# Mutations in a minibinder against a plant phytanoyl-CoA dioxygenase

The target is a phytanoyl-CoA dioxygenase from a flowering plant (Mesangiospermae), possibly a single domain of it. The site is a largely hydrophobic set of strands and their flanking loops.

Target sequence: MFVVHIISANKFIQPGISGEAVPHQDNSFLFTDPPSCTGLWLALEDATITNGCLWAIPGSHKYGLKRRFIRDENGVHFNHPSPSYDHKDFVPLEVKAGSLVVIHGDLIHQSFENKSPNSRHALSLNVVDTNGHV

Starting 72-residue binder: MKRLSPALLRLLRRMKRIFPRTSKVFGDDDDPSIFVVNAKPFIEVLEKLDDDDDDDDEFAEIAKELEKELNR

In silico complex, binder last:
């Protein structure tokens, strides 16, 4: 069982990132110009492959933001098709309880459902810089 | 061209200097994508940075939320 709490540092509430997530970049959902989202993921108990730890492609933030989740005349949607991600590029981020994982906003990462019989609790926070760069 | 926010970069550099043995970095050391720390020392650093700099109360709010969840 996941416990997810999303906090924006500047009054943004992060949509749609809780528990299980397909491969994504947080800047797609919490976009600023320039992109500035930073994820904080607190393990309240040991996070393991079997109970739904995070997985990420190390260094993937260097290739920039691939798409944005936007609202326009056609509703709410991504502005580009999803990139294809090779599962072999992901590494598991197994951490002990009390660990805080700090995640670059362009990092490609995912999580899976907790398939163990035990609960897995984590707090997910996202912060963005809404102070203008102009 | 790909960068972290200035505030987060300052925090990450300080964390690497203060807690070198408690941090784990994925990606390049100059441009890390993931930084793993023990939450309790991190909360203490956030609280001290806000005390020394009154420009941004948001780190204090983050520290309080993390501490609340650790003590639940």
């Amino acid at each position: 069982m996941f416990v997810v709490h999303i906090i924006s540092a500047n009054k943004f509430i992060q949509p749609g990132i809780s528990g299980e997530a397909v491969p994504h970049q947080d800047n797609s959902f919490l976009f600023t110009d320039p992109p500035s989202c930073t994820g904080l993921w607190l393990a309240l108990e040991d996070a393991t492959i079997t109970n739904g730890c995070l997985w990420a492609i190390p260094g993937s933030h260097k290739y920039g933001l691939k798409r944005r989740f936007i609202r326009d005349e056609n509703g709410v949607h991504f502005n580009h098709p999803s990139p294809s991600y090779d599962h072999k590029d992901f590494v598991p981020l197994e951490v002990k309880a009390g660990s805080l994982v700090v995640i670059h906003g362009d990092l490609i990462h995912q999580s899976f459902e907790n398939k163990s019989p035990n609960s897995r609790h984590a707090l997910s926070l996202n912060v963005v810089d809404t102070n203008g760069h102009v | 061209m790909k960068r972290l926010s200035p505030a987060l970069l300052r925090l990450l550099r300080r964390m690497k200097r203060i807690f070198p043995r408690t941090s784990k970095v994925f990606g390049d050391d100059d441009d890390p994508s993931i930084f793993v720390v023990n939450a309790k020392p991190f909360i203490e650093v956030l609280e001290k940075l806000d005390d020394d700099d009154d420009d941004d109360d948001e780190f204090a709010e983050i520290a309080k939320e993390l501490e609340k969840e650790l003590n639940r």

All structures and binding outcomes here are computed, and none is measured. The binder's second strand pairs with the target backbone from L100 to H104, and its helices lie against neighbouring side chains. Each candidate is compared with the template, the best design so far. Mutations are always in the binder.

## F to M at position 42

With this mutation in helix 2, the modelled interface deteriorates. F42 packs against target L100, and flexible methionine may replace the ring poorly, but the candidate's pose is too uncertain to confirm this.

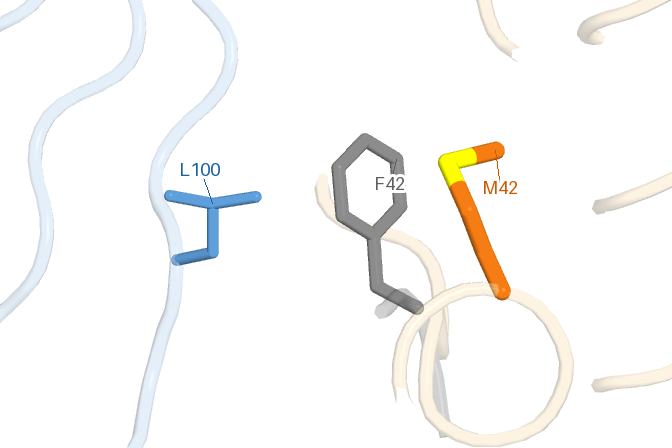
F to M at position 42, overlaid on the template's pose near target L100, with the old side chain gray, the new orange and target residues blue. In every panel, a dashed line is a polar contact in that particular model; a bond that most other predictions lack is treated as absent in the text.

## D to N at position 31

This loop mutation leaves the modelled interface about level, and the template stays. D31 packs against target H61 and hydrogen-bonds to it through backbone and side chain. No reliable pose shows whether neutral asparagine does likewise.

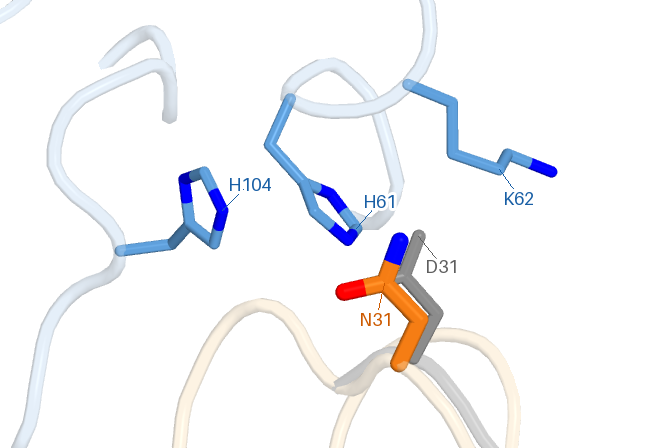
D to N at position 31, with target H61, K62 and H104.

## D to E at position 56

The modelled interface improves with this helix 3 mutation, which enters the template. Neither acid contacts the target steadily, so the effect may be indirect: binder K2 gains a backbone hydrogen bond to target H104, and binder L4 now meets target T38.

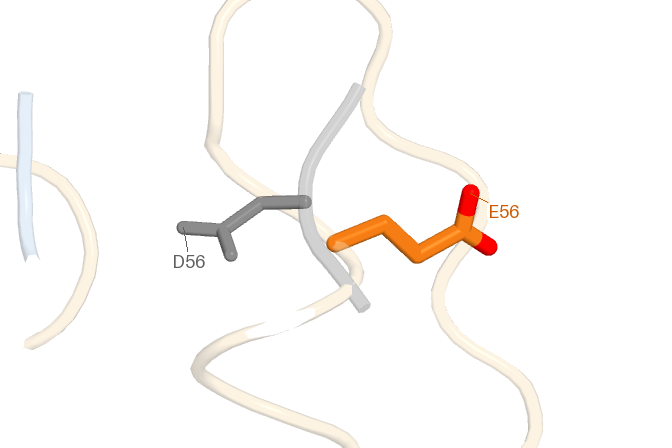
D to E at position 56, with the old binder overlaid on the new pose and no target residue close enough to draw.

## R to N at position 3 and S to N at position 5

Together, these N-terminal loop mutations improve the modelled interface greatly, and both are carried forward. Position 3 only grazes target H104 before and after, while N5 rests against target F2, which serine hardly reached. Binder I34 also gains target I103. Neither mutation can be credited separately.

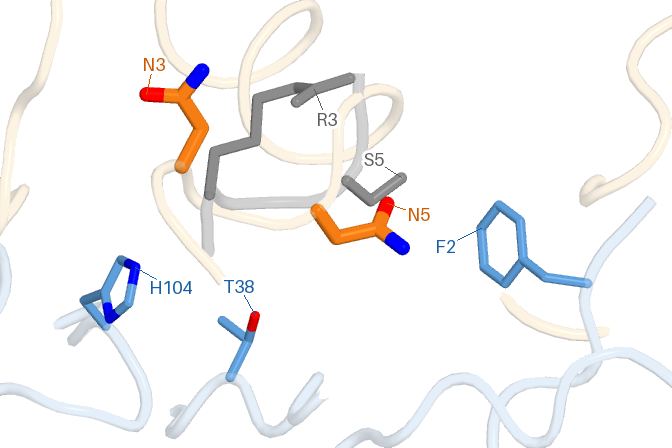
R to N at position 3 and S to N at position 5, with target F2, T38 and H104.

## M to Q at position 1, D to N at position 31 and N to D at position 38

The modelled interface deteriorates sharply, so the template stands. Q1 loses methionine's packing on target P35 and S36 and its backbone bond to target H104. N31 keeps only the backbone bond to target H61. Position 38, in strand 2, remains marginal to target G98.

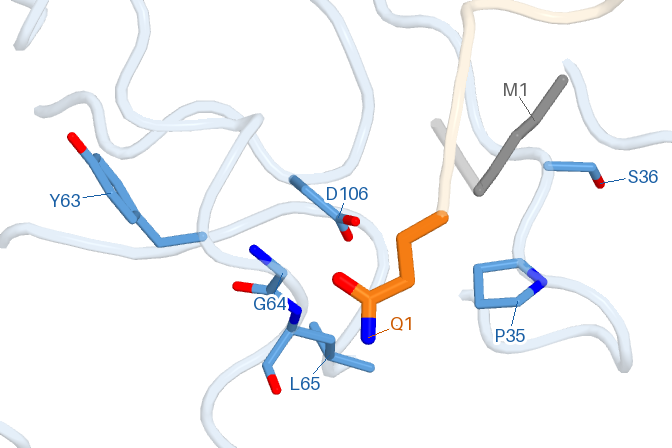
M to Q at position 1, with target P35, S36, G64 and D106.

## L to E at position 8 and V to I at position 37

This pair causes a large deterioration of the modelled interface and is dropped. In helix 1, E8 trades leucine's packing on target T38 for a hydrogen bond to target H104. In strand 2, I37 keeps the backbone pairing with target L100 but packs against target V102 instead, and the pose shifts.

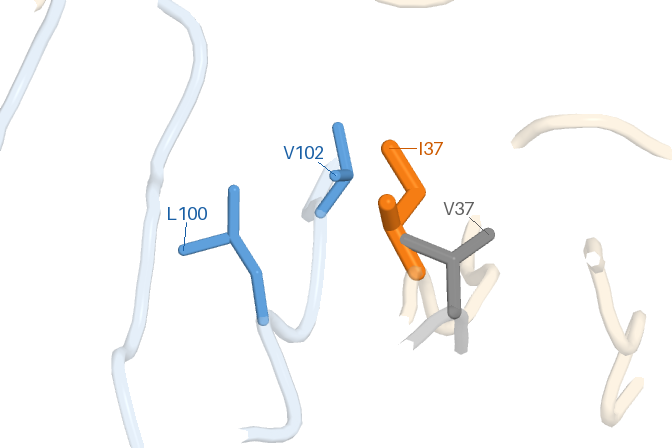
V to I at position 37, with target L100 and V102.

## D to N at position 31

Alone on the current template, this mutation makes the modelled interface deteriorate strongly and is discarded. N31 retains the hydrogen bonds to target H61 but loses the packing, and helix 3 loses contact with target L125 as the binder moves. The earlier neutral result suggests that the aspartate's value depends on its context.

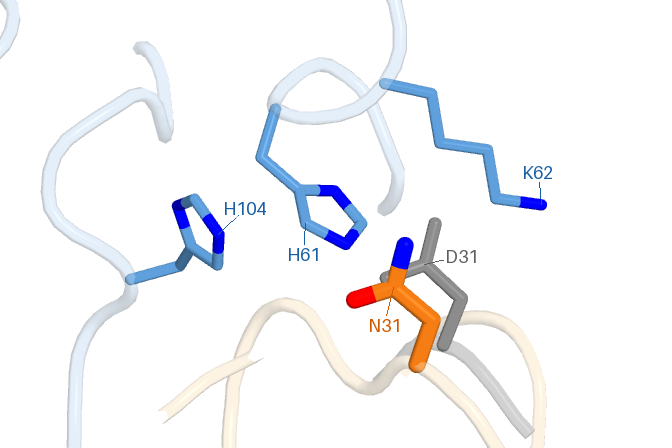
D to N at position 31, with target H61, K62 and H104.

## L to E at position 8, V to I at position 37 and E to I at position 65

The modelled interface deteriorates markedly, and none of these is kept. E8 again bonds to target H104 and I37 turns to target V102 in a displaced pose. Although hydrophobic, I65 in helix 3 fails to maintain glutamate's packing on target L125.

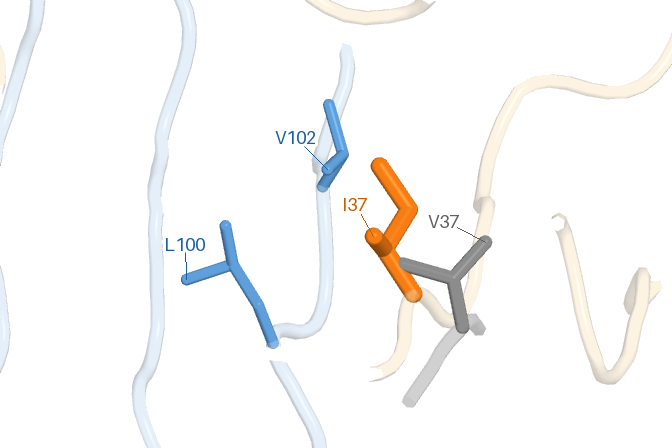
V to I at position 37, with target L100 and V102.

## V to I at position 37

By itself, this mutation makes the modelled interface deteriorate steeply, so valine stays. The pose is unreliable, but the extra carbon may crowd the paired strands near target L100. It could suffice to explain the earlier losses involving I37.

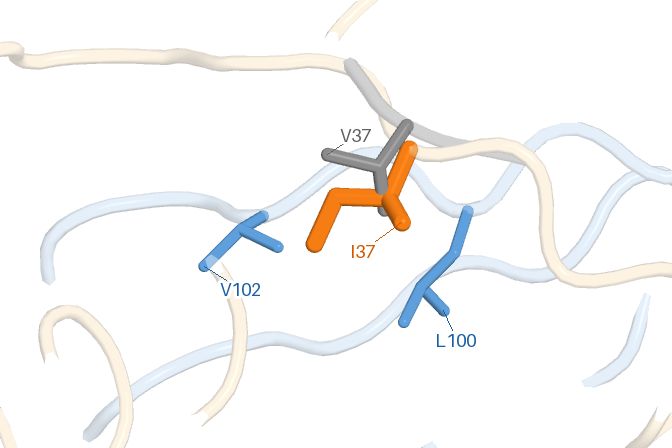
V to I at position 37, with target L100 and V102.

## V to A at position 37, D to Q at position 55 and E to P at position 69

The modelled interface deteriorates heavily, and the template is unchanged. The original residues pack on target L100, F2 and L123, respectively. Alanine may underfill its place and proline may disrupt helix 3, but no dependable pose supports either explanation.

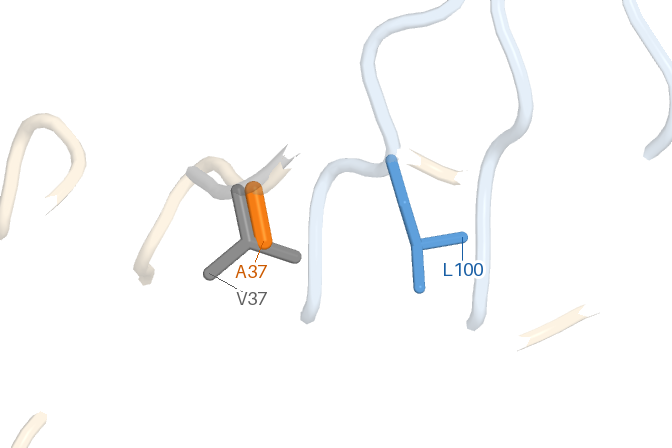
V to A at position 37, with target L100.

## A to L at position 7 and I to L at position 34

A large deterioration of the modelled interface rules out this pair. L7 in helix 1 reaches target V127 and D129, whereas alanine only brushed target F2. L34 in strand 2 keeps target L93 and L107 but exchanges I103 for V101. The pose shifts, and binder L4 and L12 lose their packing on target H104 and V102.

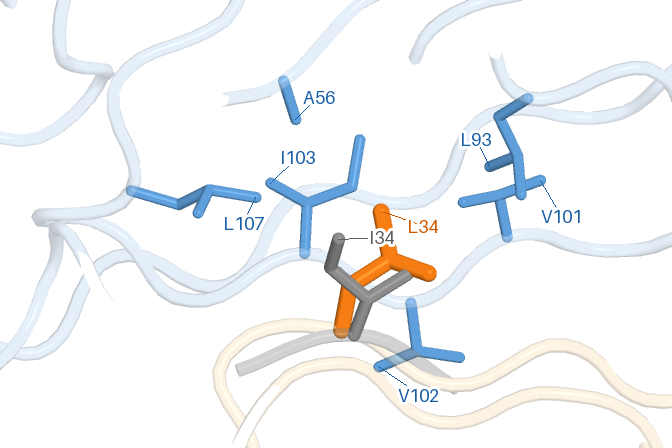
I to L at position 34, with target L93, V101, I103 and L107.

## L to Y at position 4, V to I at position 36 and E to A at position 69

The modelled interface improves, and all three mutations join the template. Y4 keeps leucine's packing on target H104, adds target T38 and hydrogen-bonds to the H104 backbone. I36 still covers target V95 and V101, and A69 still meets target L123. Tyrosine's ring and hydroxyl plausibly suit this partly polar patch, though its contribution is not isolated.

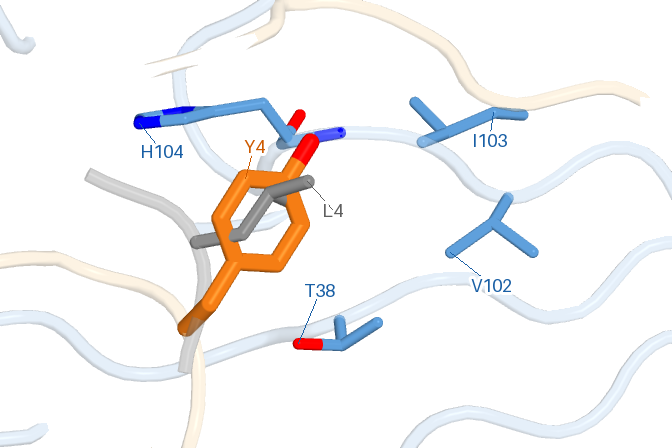
L to Y at position 4, with target T38, V102, I103 and H104.

## M to Q at position 1

On its own, this mutation improves the modelled interface and is adopted. M1 has no stable contact in this template, whereas Q1 packs on target P34. The earlier candidate carrying Q1 had other mutations and a better-engaged methionine to lose, which may explain the contrast.

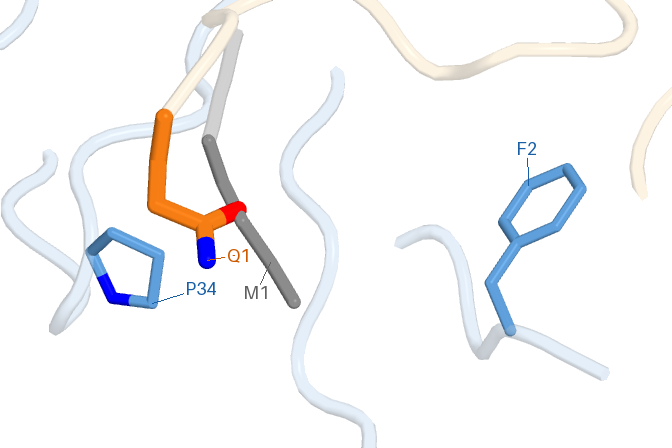
M to Q at position 1, with target F2 and P34.

## I to F at position 36

With this strand 2 mutation, the modelled interface deteriorates severely, and isoleucine remains. F36 adds target L93 to V95 and V101, but binder N3 loses its hydrogen bonds to target N27 and the C37 backbone. The bulky ring may disturb the fit enough to dislodge that loop.

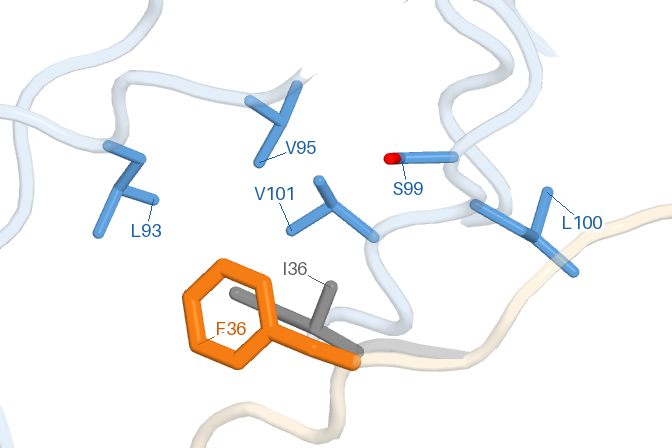
I to F at position 36, with target L93, V95 and V101.

## Y to V at position 4, F to Y at position 26 and I to L at position 34

The modelled interface deteriorates substantially, and the set is dropped. V4 loses tyrosine's hydrogen bond and scarcely reaches target H104. Y26 in strand 1 gains packing on target P58 and L93, while L34 keeps target L93 and L107. The pose shifts, moving binder N3 from target N27 to H61.

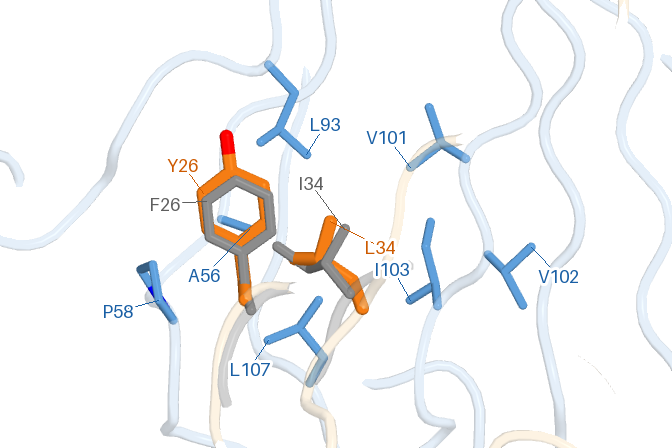
F to Y at position 26 and I to L at position 34, with target P58, L93 and L107.

## L to I at position 12 and L to I at position 70

These helical mutations make the modelled interface deteriorate sharply, and neither is retained. I12 loses target V102, and I70 leaves target L42, only skimming target V4 in a shifted pose. Branching close to the backbone may suit these helices less well than leucine does.

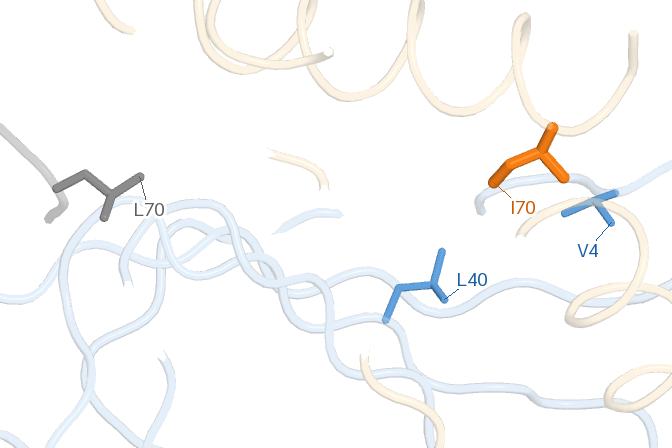
L to I at position 70, with the old binder overlaid on the new pose near target V4 and L40.

## The resulting design

The best design carries Q1, N3, Y4, N5, I36, E56 and A69. Its modelled interface is confidently predicted and greatly improved over the start.

Final sequence: QKNYNPALLRLLRRMKRIFPRTSKVFGDDDDPSIFIVNAKPFIEVLEKLDDDDDDEDEFAEIAKELEKALNR

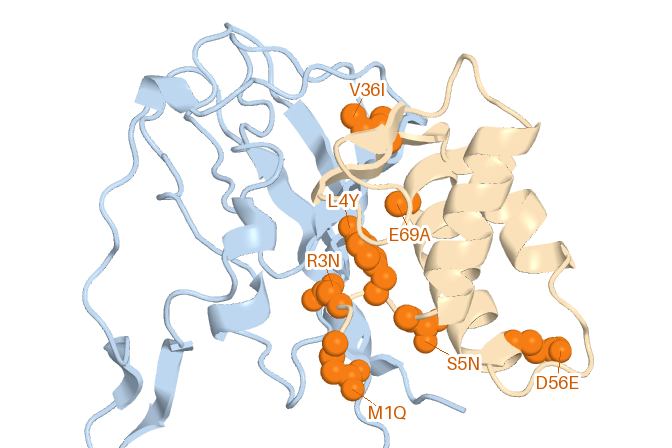
The final complex, with the target pale blue, the binder pale orange and mutated side chains as orange spheres.

## What the target favors

The predictions favor a binder strand, positions 33 to 37, paired with target L100, V102 and H104 and carrying closely sized aliphatic side chains. Binder I34 meets target L93 and L107, I36 meets target V95 and V101, and V37 meets target L100. Isoleucine at 37 and phenylalanine at 36 are best avoided, and leucine at 34 appears only in poorer candidates.

Around the strand, the models favor hydrophobic packing: binder F42 on target L100, L8 on target T38, L12 on target V102, and L66 and L70 on target L42. In the loops they favor polar groups and an aromatic ring: binder Q1 at target P34, N3 at target N27, Y4 at target H104, N5 at target F2, and acidic D31 at target H61. Mutations that add local contacts while displacing these loops or the overall pose are predicted to do poorly.